# Fitting a two-helix minibinder to a Kurthia transcription regulator

How can a pair of helices grip a surface where hydrophobic side chains sit beside exposed polar backbone? Burying the first sheds water profitably, but burying the second costs energy unless the binder supplies hydrogen bonds. That was the problem posed by our target, a DeoR/GlpR family DNA-binding transcription regulator from Kurthia.

The target sequence: MRLGDSGTKPFLGVIEDGDTIFLDSGSTTHPLAKYIKMRQQITVVTNSLLVVNELVDSEVDVLLIGGKLRHSEKSITAYDMLFQFDALNIQKAFICTSGISLENGLSDYDIDEIRTRRQIMKNSKQTYVLCDHSKFEQDVTIKTCDLQELEAIITDAGVDEEVRKRFSEAGHRIIIA

The starting 66-residue minibinder: NSERLIIRAELLVRAYQSYAAALIAELRRNRGDPELRAELLEELAEFAEDFDRSMERILRELERAN

Here is the predicted structure of the unmutated complex.
Amino acid sequence: MRLGDSGTKPFLGVIEDGDTIFLDSGSTTHPLAKYIKMRQQITVVTNSLLVVNELVDSEVDVLLIGGKLRHSEKSITAYDMLFQFDALNIQKAFICTSGISLENGLSDYDIDEIRTRRQIMKNSKQTYVLCDHSKFEQDVTIKTCDLQELEAIITDAGVDEEVRKRFSEAGHRIIIA
Amino acid sequence: NSERLIIRAELLVRAYQSYAAALIAELRRNRGDPELRAELLEELAEFAEDFDRSMERILRELERAN
């Protein structure tokens, strides 16, 4: 079961007119690009050529970060560039993850994508992660961040109720799409 | 020498943002033409790669200067 389009309602519910947001290239975040036009005056920062391609069908302002192109993913991973991230003022970042657990936070496989996410998070007021239930209680190769750095976790109804309870008791907000 | 490299990096970032914005605007104007849309996306990808190579060269030179 994919979170993709089903994440639309909580996604639209948390963005506000005038926001600058970051939208990640992953399968849970990329499909949300087509719904952004339902809000006013949104600027989208992205590392994804797929997100850019989707947004050009609308009037939504888009900024593509510069860096190294990963052809297989159609995504760009950024270096720690002198002025690229320091000039960004992101209200809400929407990132994906390959693993999420109470013990080890978010984790993923590609160090360059993780570095890019960390830089985006550093320059964002709030960070949301979108992941389907299959990512819960999984730790993969490289840690991205602690869960305390997240405003909320957006996921689907397939997540085990006991897992949801443990996350909530630890102080982490889960939003079911 | 380090000062010159930093200035080059600043100029490169500004050029990237300006040109990327222009390509996205052109892509938007031609979104109904599938062949031109594909060509412009490829051009944007190639420009991102050119930026990466140029910045990587500057960063290596800065490393040597330290």
């Amino acid at each position: 079961m994919r979170l993709g389009d089903s994440g639309t309602k909580p996604f639209l519910g948390v963005i506000e007119d005038g926001d600058t947001i970051f939208l990640d290239s992953g399968s849970t975040t990329h499909p949300l690009a087509k719904y952004i036009k339902m809000r006013q005056q949104i600027t989208v920062v992205t590392n994804s050529l797929l997100v850019v391609n989707e947004l050009v069908d609308s009037e939504v302002d888009v900024l593509l970060i510069g860096g190294k192109l990963r052809h297989s993913e159609k995504s760009i991973t950024a270096y720690d560039m002198l002025f690229q991230f320091d000039a960004l003022n992101i209200q809400k970042a929407f990132i994906c993850t390959s693993g999420i657990s109470l013990e080890n936070g978010l984790s993923d496989y590609d160090i360059d994508e993780i570095r890019t996410r960390r830089q985006i998070m550093k320059n964002s007021k709030q960070t949301y992660v979108l992941c389907d239930h299959s990512k819960f209680e999984q730790d993969v190769t490289i840690k991205t961040c602690d869960l305390q750095e997240l405003e909320a976790i957006i996921t689907d109804a397939g997540v085990d109720e006991e897992v949801r309870k443990r996350f909530s008791e630890a102080g982490h907000r889960i939003i079911i799409a | 020498n380090s000062e010159r490299l930093i200035i080059r990096a600043e100029l490169l970032v500004r050029a990237y943002q300006s040109y990327a914005a222009a390509l996205i605007a052109e892509l938007r104007r031609n979104r109904g033409d599938p062949e031109l849309r594909a060509e412009l996306l490829e051009e944007l990808a190639e420009f991102a790669e050119d930026f990466d190579r140029s910045m990587e060269r500057i960063l290596r030179e800065l490393e040597r200067a330290n």

All structures and binding effects here were computed from a model's assessment of the interface, and none was measured. Each mutant was made from, and compared with, the working design, meaning the best so far.

## 1. I24V

We begin in the binder's first helix, where Ile24 rested against the target's Val52 and Val62. For I24V, the prediction was sharply reduced binding. The model could not place the mutant reliably. Valine is one carbon smaller, so it perhaps underfilled this hydrophobic spot.

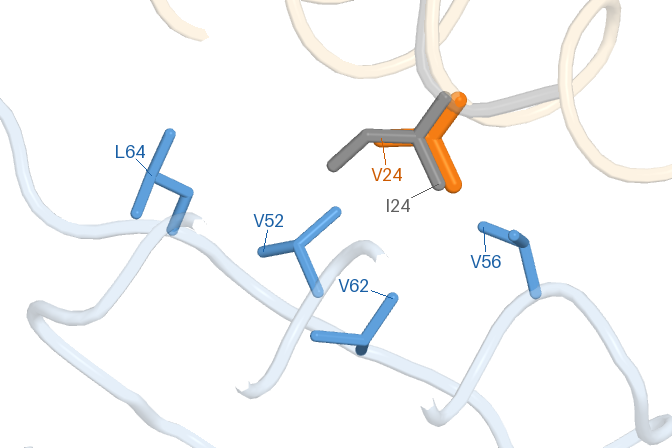
I24V overlaid on the earlier pose, with the old side chain gray, the new one orange, and target residues, including Val52 and Val62, blue. These views use one predicted model apiece and draw its polar contacts as dashes; the text follows the consensus of the predictions, so the two can differ.

## 2. D52R

On the second helix, Asp52 lay against the target's Gly67, Lys68 and Tyr79, hydrogen bonding to the tyrosine. Taken alone, D52R was predicted to bind far less tightly than the working design. No dependable complex emerged. A long, positive side chain may have been unwelcome beside that lysine.

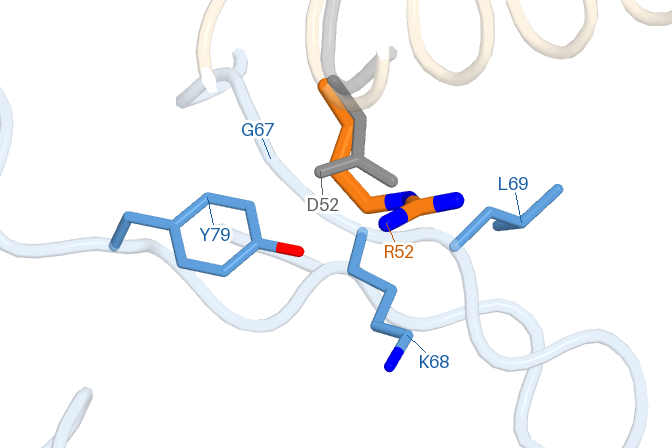
D52R overlaid on the earlier pose, near target Gly67, Lys68 and Tyr79.

## 3. A45L

Ala45, also on the second helix, only grazed the target's Leu49 and Leu69. The computed effect of A45L on binding was strongly detrimental. The binder's placement became uncertain. Leucine matched those neighbors chemically, but there was probably no room for it.

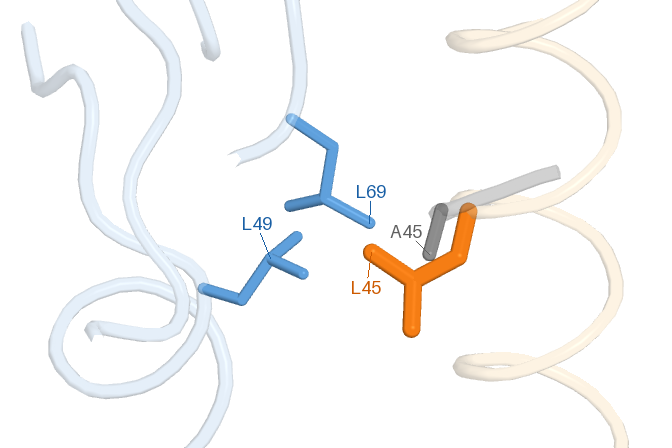
A45L overlaid on the earlier pose, near target Leu49 and Leu69.

## 4. E49Y

One turn along, Glu49 touched the target's Leu69 and hydrogen bonded to its His71. Putting E49Y in the binder greatly weakened predicted binding. With no trustworthy structure, we could only suspect that the ring was too bulky.

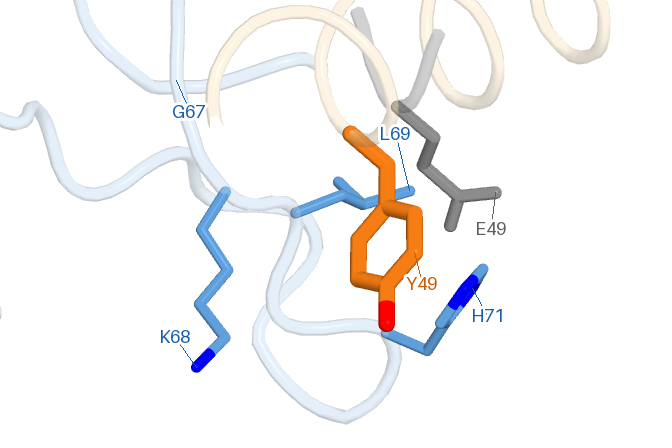
E49Y overlaid on the earlier pose, near target Leu69 and His71.

## 5. R37W/D52Q

Early in the second helix, Arg37 hydrogen bonded to the side chain and backbone of target Asn53 and formed a salt bridge with target Asp57. Binder Asp52 still held its bond to Tyr79 across the interface. The computed verdict on R37W/D52Q was severe destabilization of binding. No convincing arrangement was found. Losing arginine's polar network was a plausible cause, but neither substitution was tested alone.

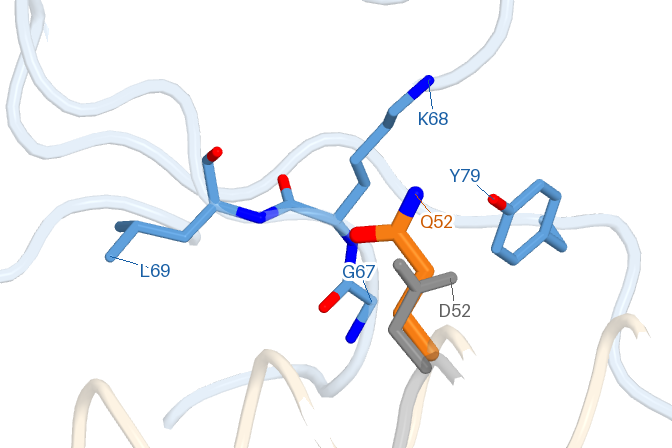
D52Q overlaid on the earlier pose, near target Lys68 and Tyr79.

## 6. E49N

The working design was still the original, with Glu49 reaching the target's Leu69 and His71. In the model, E49N seemed favorable to binding, and it was carried forward. Asn49 traded those contacts for a hydrogen bond to the Leu69 backbone, suggesting that a short amide fitted better than glutamate or tyrosine. Elsewhere, binder Ile6 met target Phe83 and binder Ala45 settled against target Leu49, while binder Asp52 lost its packing with target Tyr79.

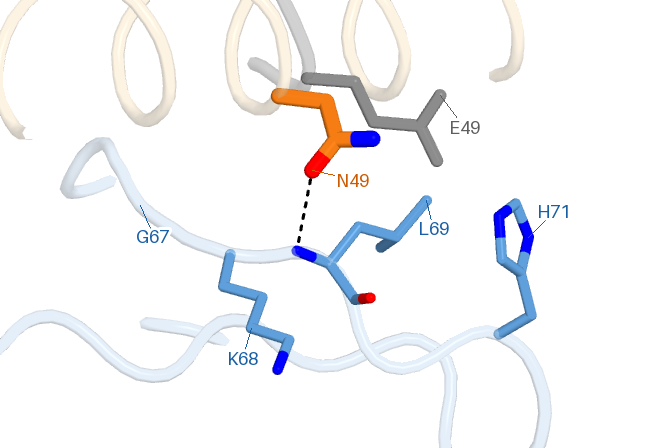
E49N beside target Lys68, Leu69 and His71.

## 7. I24Y

Back on the first helix, Ile24 now leaned on just the target's Val62. For I24Y, the predicted call was much weaker binding. The model settled on no reliable complex. Where valine had seemed too small, tyrosine was probably too large.

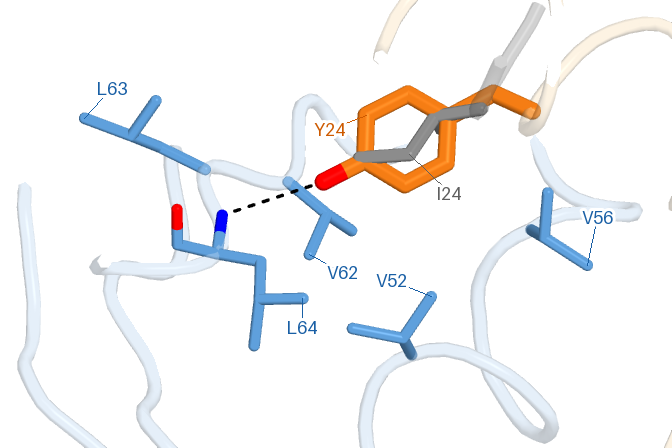
I24Y beside target Val52, Val56 and Val62.

## 8. R28M/D52E

Arg28, on the first helix, hydrogen bonded to the target backbone at Leu55, Ser58 and Val60 and touched Val56. Binder Asp52 lay against target Gly67 and Lys68. The R28M/D52E mutant was expected to bind much less tightly than the working design, and its position was unresolved. Methionine cannot replace arginine's hydrogen bond donors, although the longer glutamate may also have contributed.

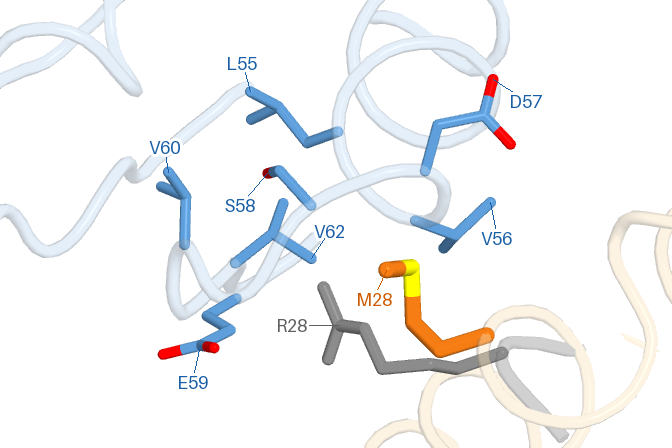
R28M overlaid on the earlier pose, near target Leu55, Val56, Ser58 and Val60.

## 9. A45G

By now, binder Ala45 pressed against the target's Leu49 and Leu69. The modelled effect of A45G on binding was strongly favorable, and it joined E49N in the working design. Gly45 hardly reached either leucine, but binder Leu41 gained packing with target Leu49, and binder Asn49 with target Leu69. Glycine usually costs helix stability, yet removing a methyl group here may have let the helix sit closer. That would also explain the A45L result.

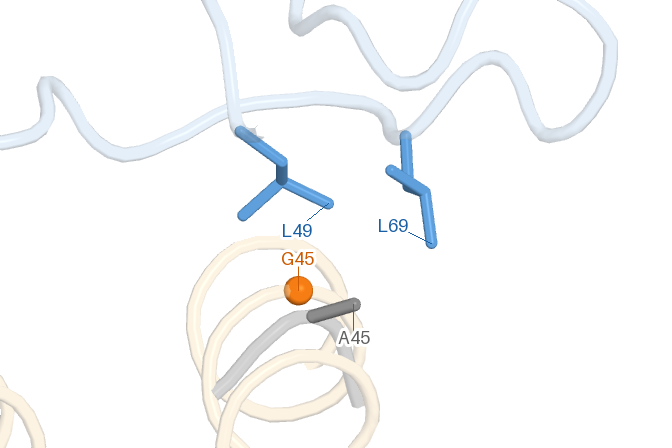
A45G beside target Leu49 and Leu69.

## 10. L44I

Next door, binder Leu44 contacted both Leu49 and Leu64 of the target. L44I markedly weakened computed binding. Ile44 kept the first contact and lost the second, so branching nearer the backbone apparently gave the wrong shape to span them.

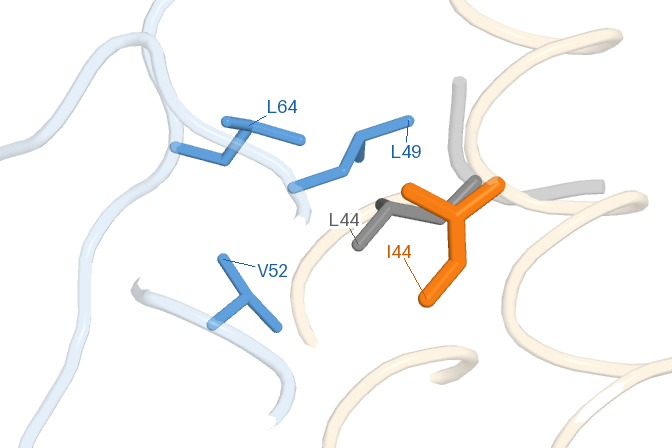
L44I beside target Leu49, Val52 and Leu64.

## 11. I24K

Binder Ile24 still rested on the target's Val62. For I24K, the predicted verdict was a heavily destabilized interaction. No credible docking remained, perhaps because lysine brought a charge among hydrophobic valines.

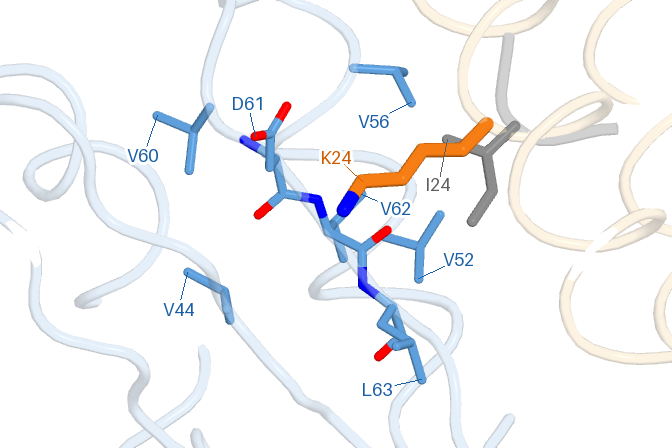
I24K overlaid on the earlier pose, near target Val52, Val56 and Val62.

## 12. V13W

Earlier in the first helix, Val13 touched the target's Phe83 and Gln84. Placed in the working design, V13W appeared highly unfavorable to modelled binding. Yet Trp13 met target Leu82 and Phe85 and hydrogen bonded to Asp86. Binder Arg14 gained a hydrogen bond to the Phe85 backbone and a salt bridge with Asp86, and binder Ile24 regained target Val52. These contacts did not explain the loss.

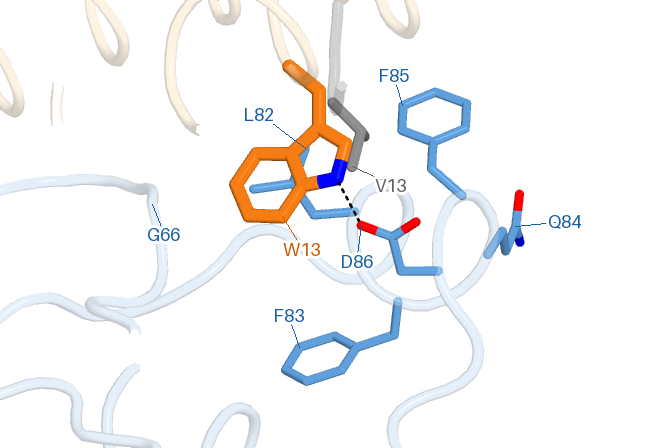
V13W beside target Leu82, Phe83, Phe85 and Asp86.

## 13. Y16F/L59A

Tyr16, on the first helix, hydrogen bonded to the target backbone at Leu64 and Ile65 and lay over Ile65 and Gly66. Leu59, late in the second helix, merely brushed target Asp80 and Phe83. For Y16F/L59A, the prediction was a steep drop in binding, with no secure placement. Losing the tyrosine hydroxyl was a likely cause, but the alanine's share could not be separated.

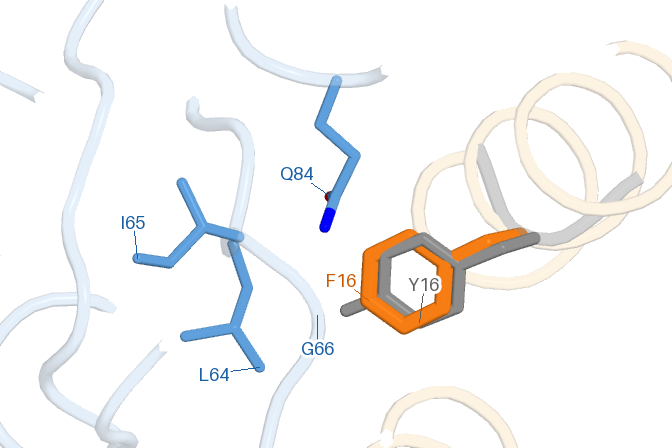
Y16F overlaid on the earlier pose, near target Leu64, Ile65 and Gly66.

## 14. D52G/L59I

Binder Asp52 still touched target Gly67 and Lys68, while binder Leu59 skimmed target Asp80 and Phe83. The D52G/L59I mutant was predicted to bind more tightly, and both substitutions were kept. Gly52 made only glancing contact with target Gly67 and Tyr79, and Ile59 nestled against target Met81. Binder Met55 gained target Phe85, and binder Glu56 both packed against and hydrogen bonded to target Tyr79. This end of the helix may have seated better, though neither substitution could be credited alone.

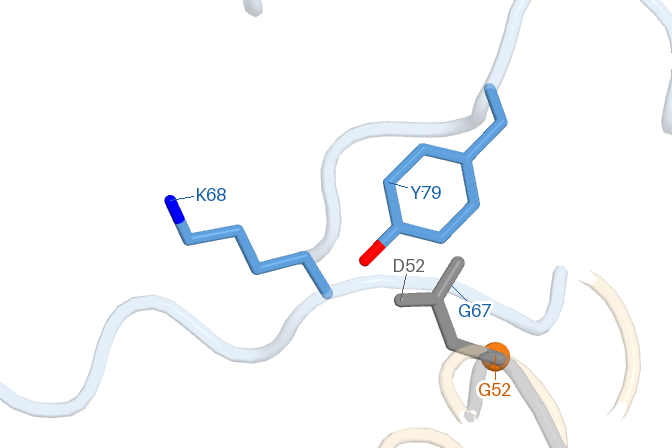
D52G beside target Gly67, Lys68 and Tyr79.

## 15. I6V

Near the start of the first helix, Ile6 scarcely reached the target's Phe85. The computed effect of I6V on binding was roughly neutral, so isoleucine stayed. Val6 made the same faint contact, suggesting that this position contributed little.

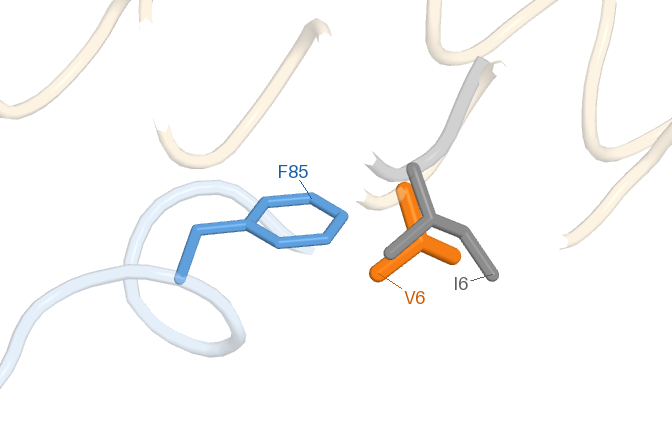
I6V beside target Phe85.

## What this target wants from a binder

The best design carried A45G/E49N/D52G/L59I. It was predicted to bind far better than the start, with a confidently modelled interface.

Its sequence: NSERLIIRAELLVRAYQSYAAALIAELRRNRGDPELRAELLEELGEFANDFGRSMERIIRELERAN

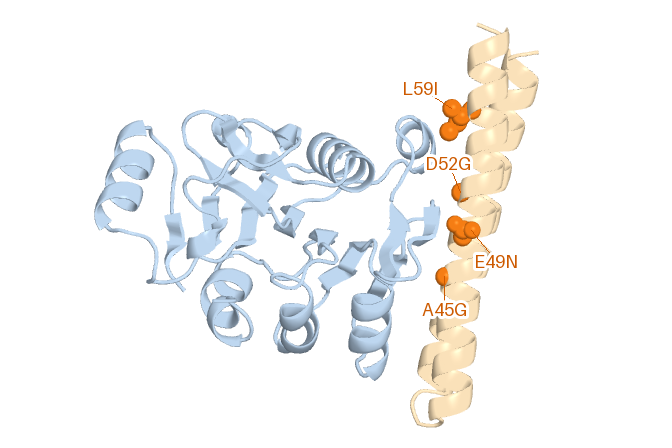
The final complex, with the target pale blue, the binder pale orange, and side chains that differ from the start as orange spheres.

The predictions favored polar side chains that satisfied the target's backbone. Binder Tyr16 served target Leu64, binder Arg28 served target Leu55, Ser58 and Val60, and the binder's short Asn49 served target Leu69. Binder Arg37 engaged target Asn53 and Asp57, and binder Ala48 made a backbone-to-backbone hydrogen bond with target Gly67. The case for the tyrosine and arginines rested on their contacts and on double mutants only.

They also favored closely fitted hydrophobic residues in the binder: isoleucine at 24, leucine at 44 and valine over tryptophan at 13. Binder Phe51, Met55 and Ile59 together covered the target's Met81, Leu82 and Phe85. Where the second helix passed close to the target, glycine was preferred at 45, and at 52 when paired with Ile59.

The changes to avoid, by these predictions, were added bulk at binder positions 13, 45 and 49, arginine at 52, a different size or charge at 24, altered branching at 44, and probably any loss of the groups that hydrogen bonded to the target's backbone.